Designing a nanobody against Transportin-1

Target, Transportin-1 (possibly a single domain): MASNAIISSWLIVVFSSVPVGADMQPYVGLVLNNLVEIINRPNTPKTLLENTAITIGRLGYVCPQEVSPMLQQFIRPWCTSLRNIRDNEEKDSAFRGICMMIGVNPAGVVQDFIFFCDAVASWVSPKDDLRDMFYKILHGFKDQVGEENWQQFSEQFPPLLKERLSACYGV

Starting nanobody binder, numbered sequentially along the chain: QVQLQESGGGLVQAGGSLRLSCAASGSILGRSNSTWYRQAPGKQREWVATMLFFGFIVYASSVEGRFTLSRDNAKNTVYLQMNSLKPEDTAVYYCNLLYRFTDYWGQGTQVTVSS

Folding the sequences together gives this model.
Amino acid sequence: MASNAIISSWLIVVFSSVPVGADMQPYVGLVLNNLVEIINRPNTPKTLLENTAITIGRLGYVCPQEVSPMLQQFIRPWCTSLRNIRDNEEKDSAFRGICMMIGVNPAGVVQDFIFFCDAVASWVSPKDDLRDMFYKILHGFKDQVGEENWQQFSEQFPPLLKERLSACYGV
Amino acid sequence: QVQLQESGGGLVQAGGSLRLSCAASGSILGRSNSTWYRQAPGKQREWVATMLFFGFIVYASSVEGRFTLSRDNAKNTVYLQMNSLKPEDTAVYYCNLLYRFTDYWGQGTQVTVSS
């Protein structure tokens, strides 16, 4: 069994060097199933969870249609693991992937949306276009459920989380 | 401590119906997202349906139109009405409540759909 650091590096190299599309679809499913098993494994080392989440995110950026159906299976450990790392390029690429997947399958995150909100709030200084993706997802959810329901939802936020989302994204 | 108890599972022929119940032992149902998951042998857990605590409901595409999620706050119970059942629906069904960042799980109830 290869370590997740090795698996993460291999997948990044493979998808950067080989076009992702119809030729890679059978492999995406097999790899994704393994990654989802790892990220849901109890007592998994923090570094392994973080690298697995980054890999899932990058895979979702390249193949959002193929990965998004599994959102509900991994979104919670994905968010909880990546909220703990500092802003960096790996986190950036992973979050772009998750935003793409949510765009394809928004129903897949509604059950755990508070964890997504928490993960978004963990960013100190996202790049402008990533911030815009977060803005659109947060406002899209708010618009869909309506102002009264959003207020009830946001009342469950810890005070710091509520303050950051309001200040940074106007929700 | 919140405890969840599922009931209503069983053996049913394809095309039949079952209603699953998830009774909570605490008064958090009205402030919790209620989710049903299912897991067939040898497969990963699959999301079935979620009711957000303020009443907004979403379904997995595989069950939309056949399954209906509802809630009775007075009885502190969530229901999953499953109609037009297929052998592919055979699984252990789990109830989950998410209150803020903490979830609570039931022990599961077996649903078996025979052809």

All structures and binding effects were computed from modelled interfaces, not measured.

1. Once p.Phe53Val and p.Val58Ile were introduced in CDR2, the predicted interaction with the target strengthened. Binder Phe53 had lain against target Gln152, Phe153 and Gln156, whereas the smaller valine made a backbone hydrogen bond to Gln152. Binder Val58 had rested on target Val110, and isoleucine only grazed Val110 and Gln111. Binder Trp47 and Thr50 gained hydrogen bonds to target Gln111, while binder Arg31 and Gln44 lost theirs to the target. Removing the ring may have let the loop settle closer, but neither change was tested alone. This candidate became the parent sequence.

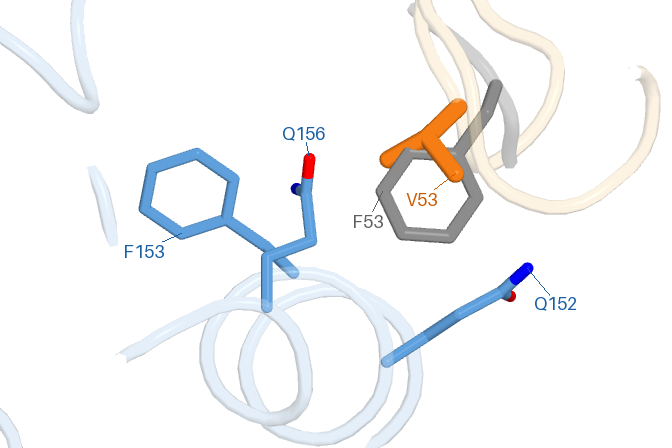
The p.Phe53Val change beside target Gln152, Phe153 and Gln156, with the old side chain gray, the new one orange and target residues blue. In every panel, a dashed line is a polar contact in that particular model; only those that persist from model to model count as bonds in the text.

2. The pair p.Asn33Ser (CDR1) and p.Leu52Thr (CDR2) was likely, relative to the parent sequence, highly detrimental to binding. Binder Asn33 had hydrogen-bonded to the backbone of target Gln111, which the shorter serine merely brushed. At binder position 52, leucine's contact with target Gln111 gave way to threonine's with Val110. Other contacts were rearranged too. Shorter side chains may have loosened the hold around target Gln111, and the pair was dropped.

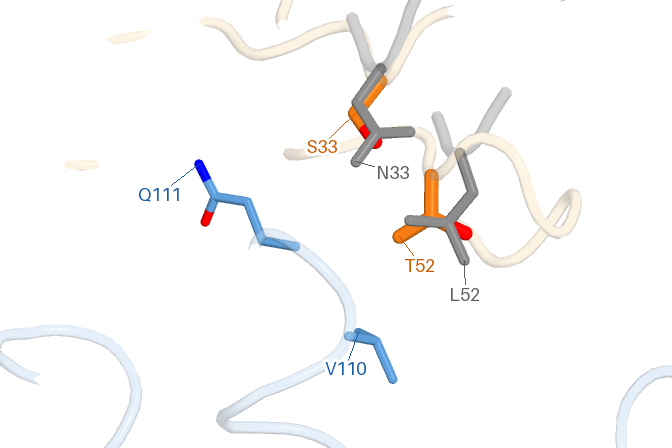
The p.Asn33Ser and p.Leu52Thr changes near target Val110 and Gln111.

3. With p.Leu98Lys introduced in CDR3, predicted affinity fell sharply. Binder Leu98 had packed against target Arg76 and Phe115, but the lysine candidate could not be placed reliably. A positive charge probably suited neither the nonpolar ring nor the like-charged arginine. The parent sequence was kept.

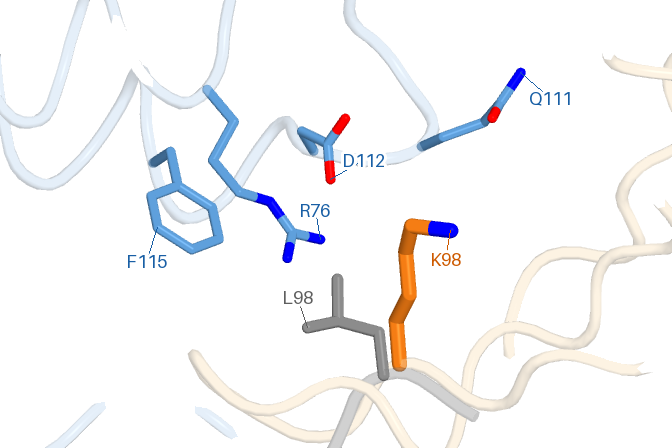
The p.Leu98Lys change among target Arg76, Gln111, Asp112 and Phe115.

4. In the predictions, p.Phe54Trp in CDR2 appeared to compromise binding severely. Tryptophan met the same target residues as phenylalanine: Phe141, Val145, Asn149 and Phe153. However, the binder shifted, and its Trp47 lost contact with target Gln72 and its hydrogen bond to Gln111. The larger ring seemed to fit this mostly nonpolar patch only at a cost elsewhere, so Phe54 stayed.

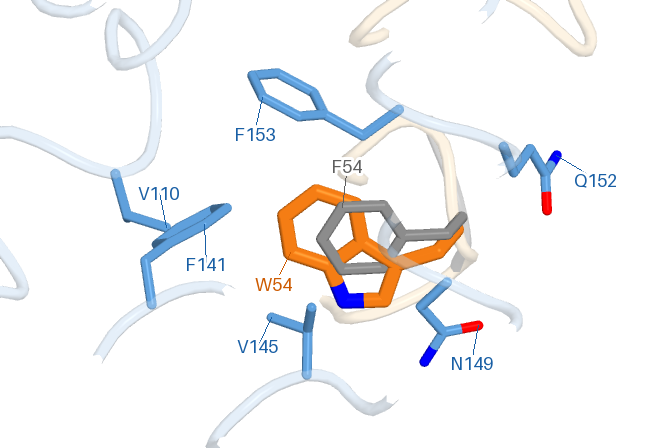
The p.Phe54Trp change with target Phe141, Val145, Asn149 and Phe153.

5. Once p.Leu98Trp was introduced, the modelled interaction strengthened. Binder Leu98 had touched target Arg76 and Phe115, whereas tryptophan covered Ile114 and Phe115, a nonpolar helical surface plausibly suited to a broad ring. The binder shifted, and its Asn33, Trp47 and Thr50 gave up their hydrogen bonds to target Gln111. In exchange, binder Asn33 bonded to target Gln156, and framework Tyr37 to target Arg76. This candidate became the parent sequence.

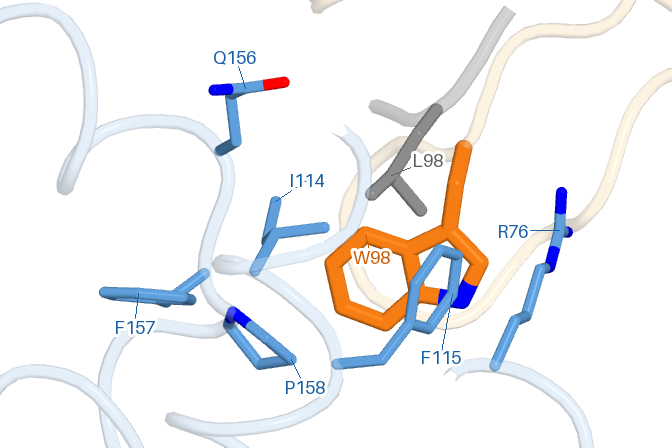
The p.Leu98Trp change near target Arg76, Ile114 and Phe115, with the old binder laid onto the new pose.

6. The CDR2 change p.Phe56Met was likely about neutral for binding, relative to the parent sequence. Binder Phe56 had leaned on target Ser3, and methionine made only glancing contact with target Val110. Neither side chain seemed to contribute much in this pose, and Phe56 was retained.

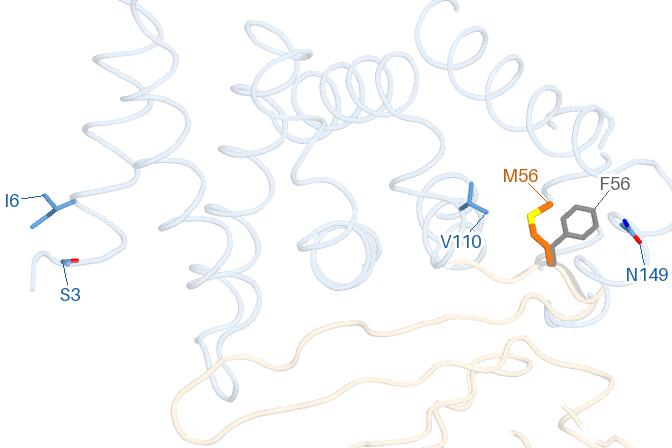
The p.Phe56Met change near target Ser3, Ile6, Val110 and Asn149.

7. With p.Tyr99Phe and p.Phe101Ala introduced in CDR3, predicted affinity rose. Binder residue 99 lay against target Gln156 with or without its hydroxyl. Binder Phe101 had contacted target Arg83, Asp118, Pro158 and Leu161, of which alanine kept only Pro158. A bulky ring may have sat poorly beside charged residues, but the contacts alone did not explain the gain, and neither change was isolated. Both entered the parent sequence.

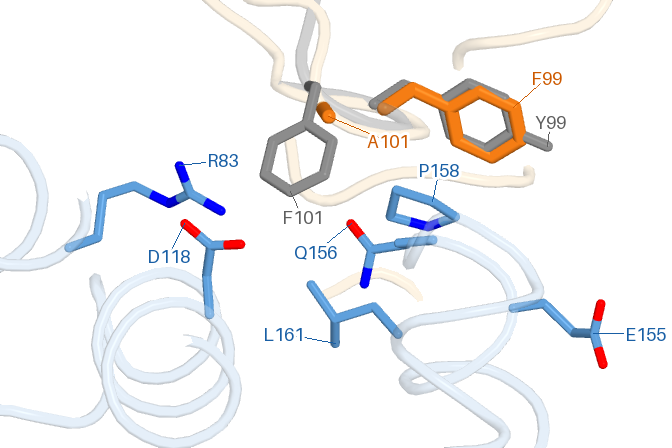
The p.Tyr99Phe and p.Phe101Ala changes near target Arg83, Asp118, Gln156, Pro158 and Leu161.

8. Together, p.Gly30Gln (CDR1) and p.Phe54Tyr (CDR2) appeared in the predictions to compromise binding badly. Binder Gly30 had just reached target Gln152, and binder Phe54 had nestled against target Val145, Asn149 and Phe153. The candidate had no dependable bound arrangement. Lost glycine flexibility or a hydroxyl in a greasy patch could each have been responsible. Neither change was kept.

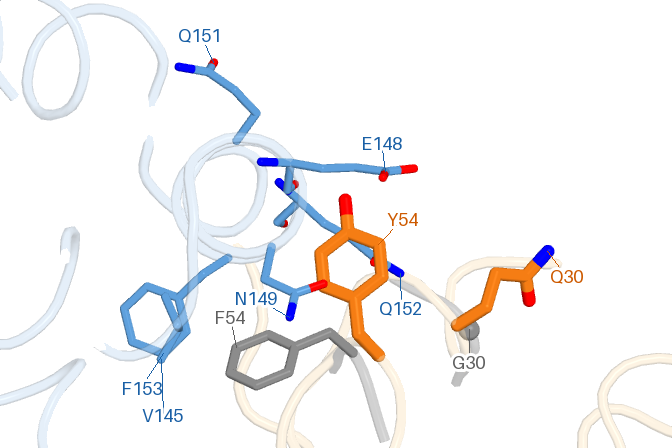
The p.Gly30Gln and p.Phe54Tyr changes near target Val145, Asn149, Gln152 and Phe153, laid onto the parent sequence's pose.

9. Once p.Asn96Arg and p.Arg100Leu were introduced in CDR3, the computed interaction weakened greatly. Binder Asn96 had hydrogen-bonded to target Arg76, while arginine in its place found no lasting partner. Binder Arg100 had formed a salt bridge with target Glu155 and hydrogen bonds to the backbone from Glu155 to Phe157. The binder now docked differently, with its Leu100 against target Pro106, Ala107, Phe141 and Gln144. Losing polar anchors probably undid the earlier arrangement, and the parent sequence stood.

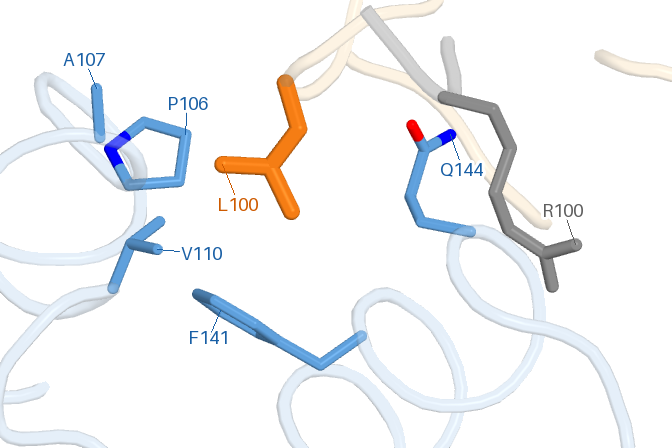
The p.Arg100Leu change near target Pro106, Ala107, Phe141 and Gln144, with the old binder laid onto the new pose.

10. The reversion p.Trp98Leu was likely very detrimental to binding, compared with the parent sequence. Binder Trp98 had spanned target Ile114, Phe115 and Phe157, but leucine reached only Phe115. The binder moved, losing the backbone hydrogen bond between its Asn33 and target Gln156 and the bond between its Tyr37 and target Arg76. As in candidate 5, the large ring seemed to support contacts beyond its own. Trp98 was retained.

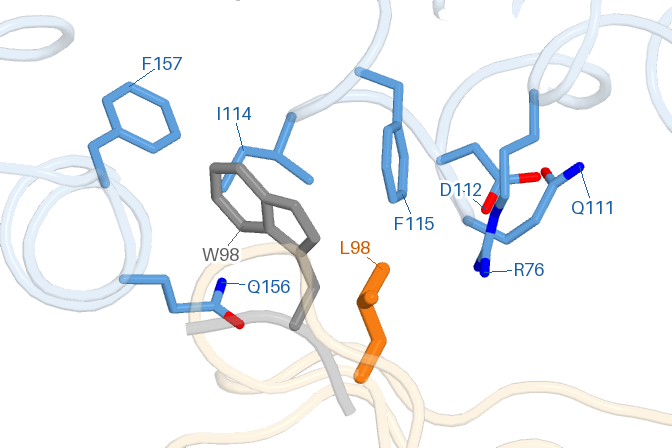
The p.Trp98Leu change with target Ile114, Phe115 and Phe157.

11. With p.Asn96Gln and p.Ala101Val introduced in CDR3, expected affinity fell steeply. Binder Asn96 had bonded to target Arg76, and binder Ala101 had sat against target Pro158. Both replacements were chemically conservative but larger, and no trustworthy complex emerged. Either might have crowded a close fit, and both were discarded.

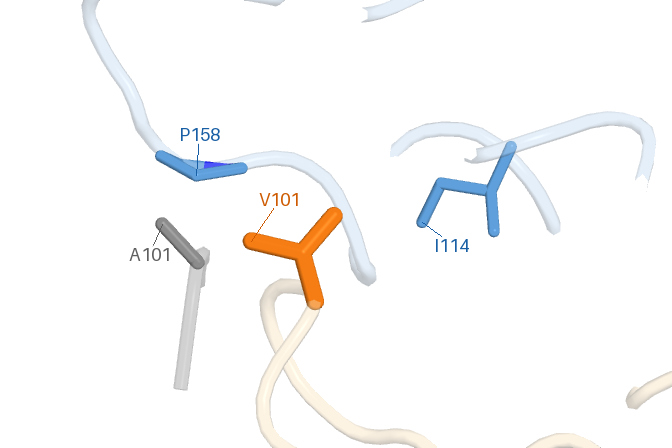
The p.Ala101Val change beside target Ile114 and Pro158.

12. On its own, p.Phe54Tyr appeared in the predictions to compromise binding severely. The binder, whose Phe54 had rested on target Val145, Asn149 and Phe153, could no longer be positioned with confidence. This change was thus enough to account for the result of candidate 8. Taken with the tryptophan result, it suggested a site with little tolerance for extra bulk or polarity. Phe54 stayed.

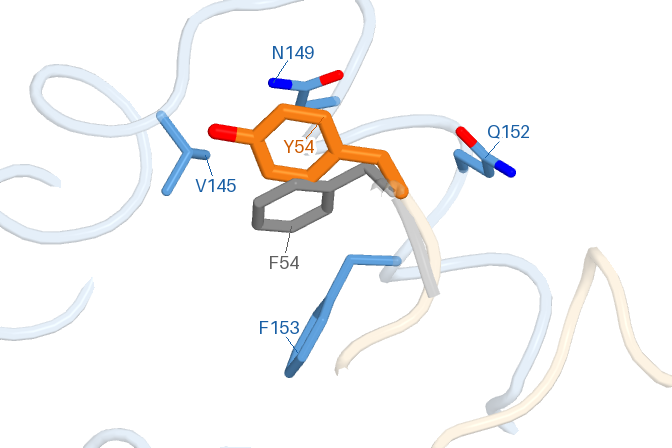
The p.Phe54Tyr change near target Val145, Asn149 and Phe153, laid onto the parent sequence's pose.

13. Once p.Arg100Leu was introduced alone, the predicted interaction weakened drastically, and the binding mode became uncertain. Besides its polar bonds, binder Arg100 had lain along target Gln156, Phe157 and Pro158. Leucine could offer nonpolar surface, but neither a salt bridge to target Glu155 nor side-chain hydrogen bonds to the backbone where that helix ended. Arginine's charged tip therefore seemed important, and it was kept.

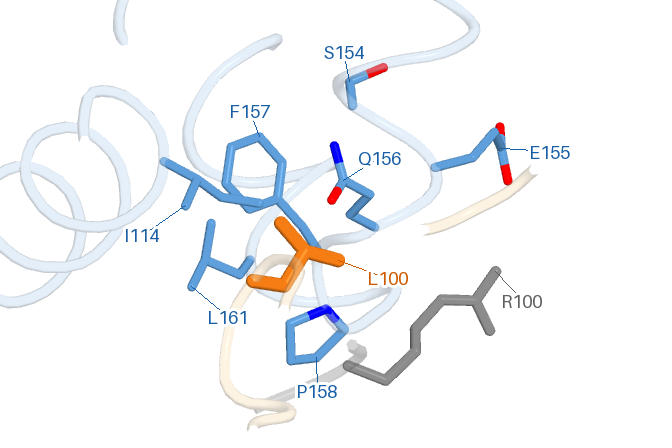
The p.Arg100Leu change beside target Glu155, Gln156, Phe157 and Pro158, laid onto the parent sequence's pose.

14. The CDR1 change p.Ser32Leu was likely, relative to the parent sequence, strongly detrimental to binding. Binder Ser32 had only skimmed target Gln156, yet the leucine candidate yielded no convincing complex. So light a contact did not explain the loss, although serine may have helped shape the loop. It remained in place.

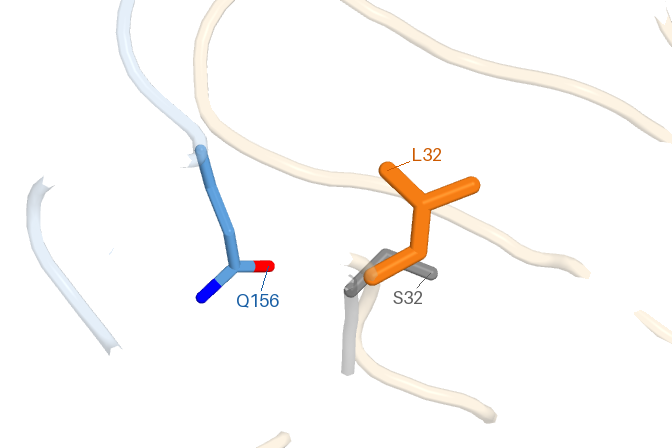
The p.Ser32Leu change beside target Gln156, laid onto the parent sequence's pose.

15. With p.Thr50Pro and p.Phe54Met introduced in CDR2, computed affinity fell markedly. Binder Thr50 had contacted target Gln111, and binder Phe54 the patch around target Val145 and Phe153. The new candidate could not be docked reliably. Proline may have distorted the binder's backbone, or flexible methionine may have filled the patch less well than a flat ring. The effects could not be separated, and the parent sequence was kept.

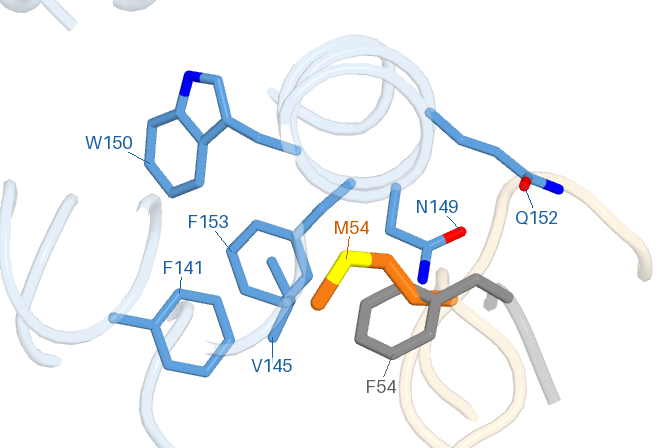
The p.Phe54Met change among target Phe141, Val145, Asn149 and Phe153, laid onto the parent sequence's pose.

16. The pair p.Asn33Thr (CDR1) and p.Ile58Glu (CDR2) appeared in the predictions to compromise binding heavily, leaving the binder's placement unresolved. Binder Asn33 had hydrogen-bonded to target Gln156, and binder Ile58 had pressed against target Val110 and Gln111. Threonine may have lacked the amide's reach, while glutamate would have brought a charge to a partly nonpolar surface. Either could have been the cause, and neither was carried forward.

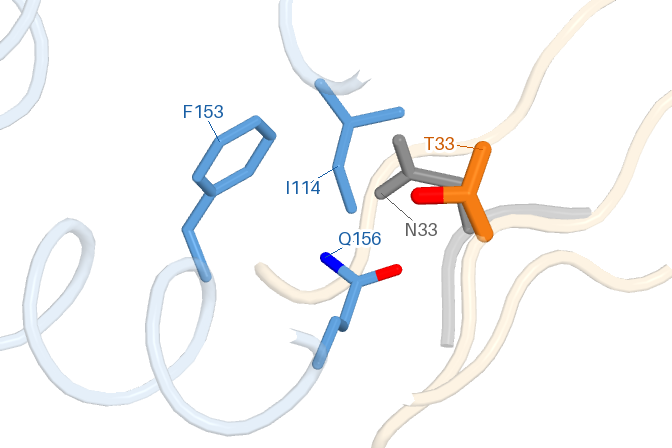
The p.Asn33Thr change near target Ile114, Phe153 and Gln156, laid onto the parent sequence's pose.

17. Once p.Ser32Ala (CDR1) and p.Val53Met (CDR2) were introduced, the modelled interaction weakened substantially, with no credible bound structure. Binder Ser32 had been at the edge of target Gln156. Binder Val53 had fitted against target Gln152, Phe153 and Gln156, with a backbone hydrogen bond to Gln152. The longer methionine may have disturbed that fit, or the serine hydroxyl may have mattered to its loop. The parent sequence was unchanged.

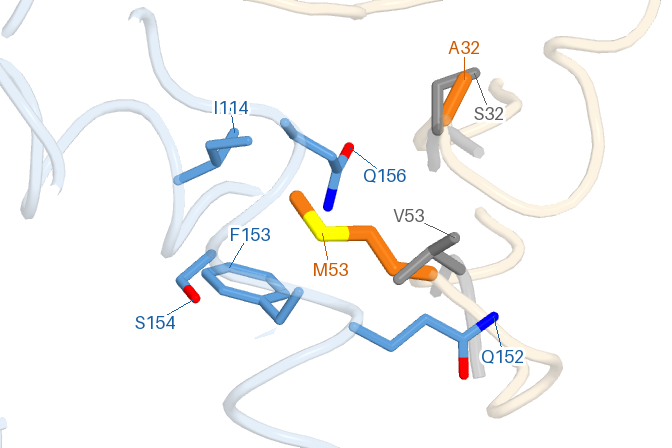
The p.Ser32Ala and p.Val53Met changes near target Gln152, Phe153 and Gln156, laid onto the parent sequence's pose.

The best design overall was candidate 7, carrying p.Phe53Val, p.Val58Ile, p.Leu98Trp, p.Tyr99Phe and p.Phe101Ala. It was predicted to bind far better than the starting nanobody, and its interface was modelled with confidence.

Final sequence: QVQLQESGGGLVQAGGSLRLSCAASGSILGRSNSTWYRQAPGKQREWVATMLVFGFIIYASSVEGRFTLSRDNAKNTVYLQMNSLKPEDTAVYYCNLWFRATDYWGQGTQVTVSS

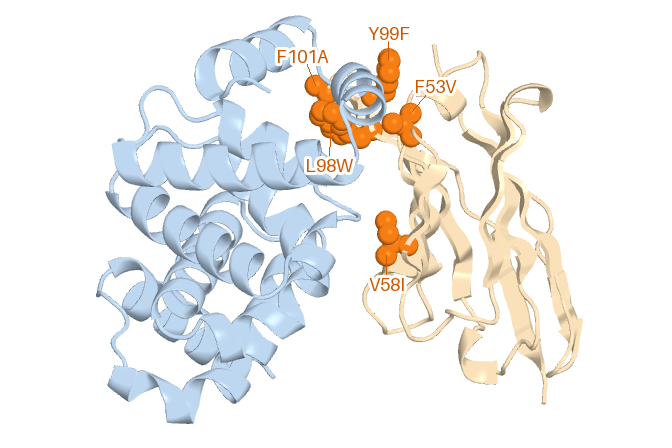
The whole final complex, with the target pale blue, the binder pale orange and side chains that differ from the start shown as orange spheres.

For this target, the predictions most clearly favored three binder side chains, each tested by a single change. These were tryptophan at 98 over target Ile114, Phe115 and Phe157; phenylalanine at 54 against target Val145, Asn149 and Phe153; and arginine at 100 engaging target Glu155 and the adjoining backbone.

Around these, the favored design used polar binder residues, with Asn33 bonding to target Gln156, and Tyr37, Asn96 and Asp103 engaging target Arg76. Framework Gln44 and Trp47 extended the interface to target Glu37, Asn40, Gln72 and Gln111. The binder also had compact side chains at 53 and 101, isoleucine at 58 and phenylalanine at 99, although these were supported only by paired changes. Its position 56 tolerated methionine.

The predictions argued against lysine or leucine at binder position 98, tyrosine or tryptophan at 54, and leucine at 100 or 32. Replacing binder Asn33 or Asn96 also fared poorly, though only in combination with other changes.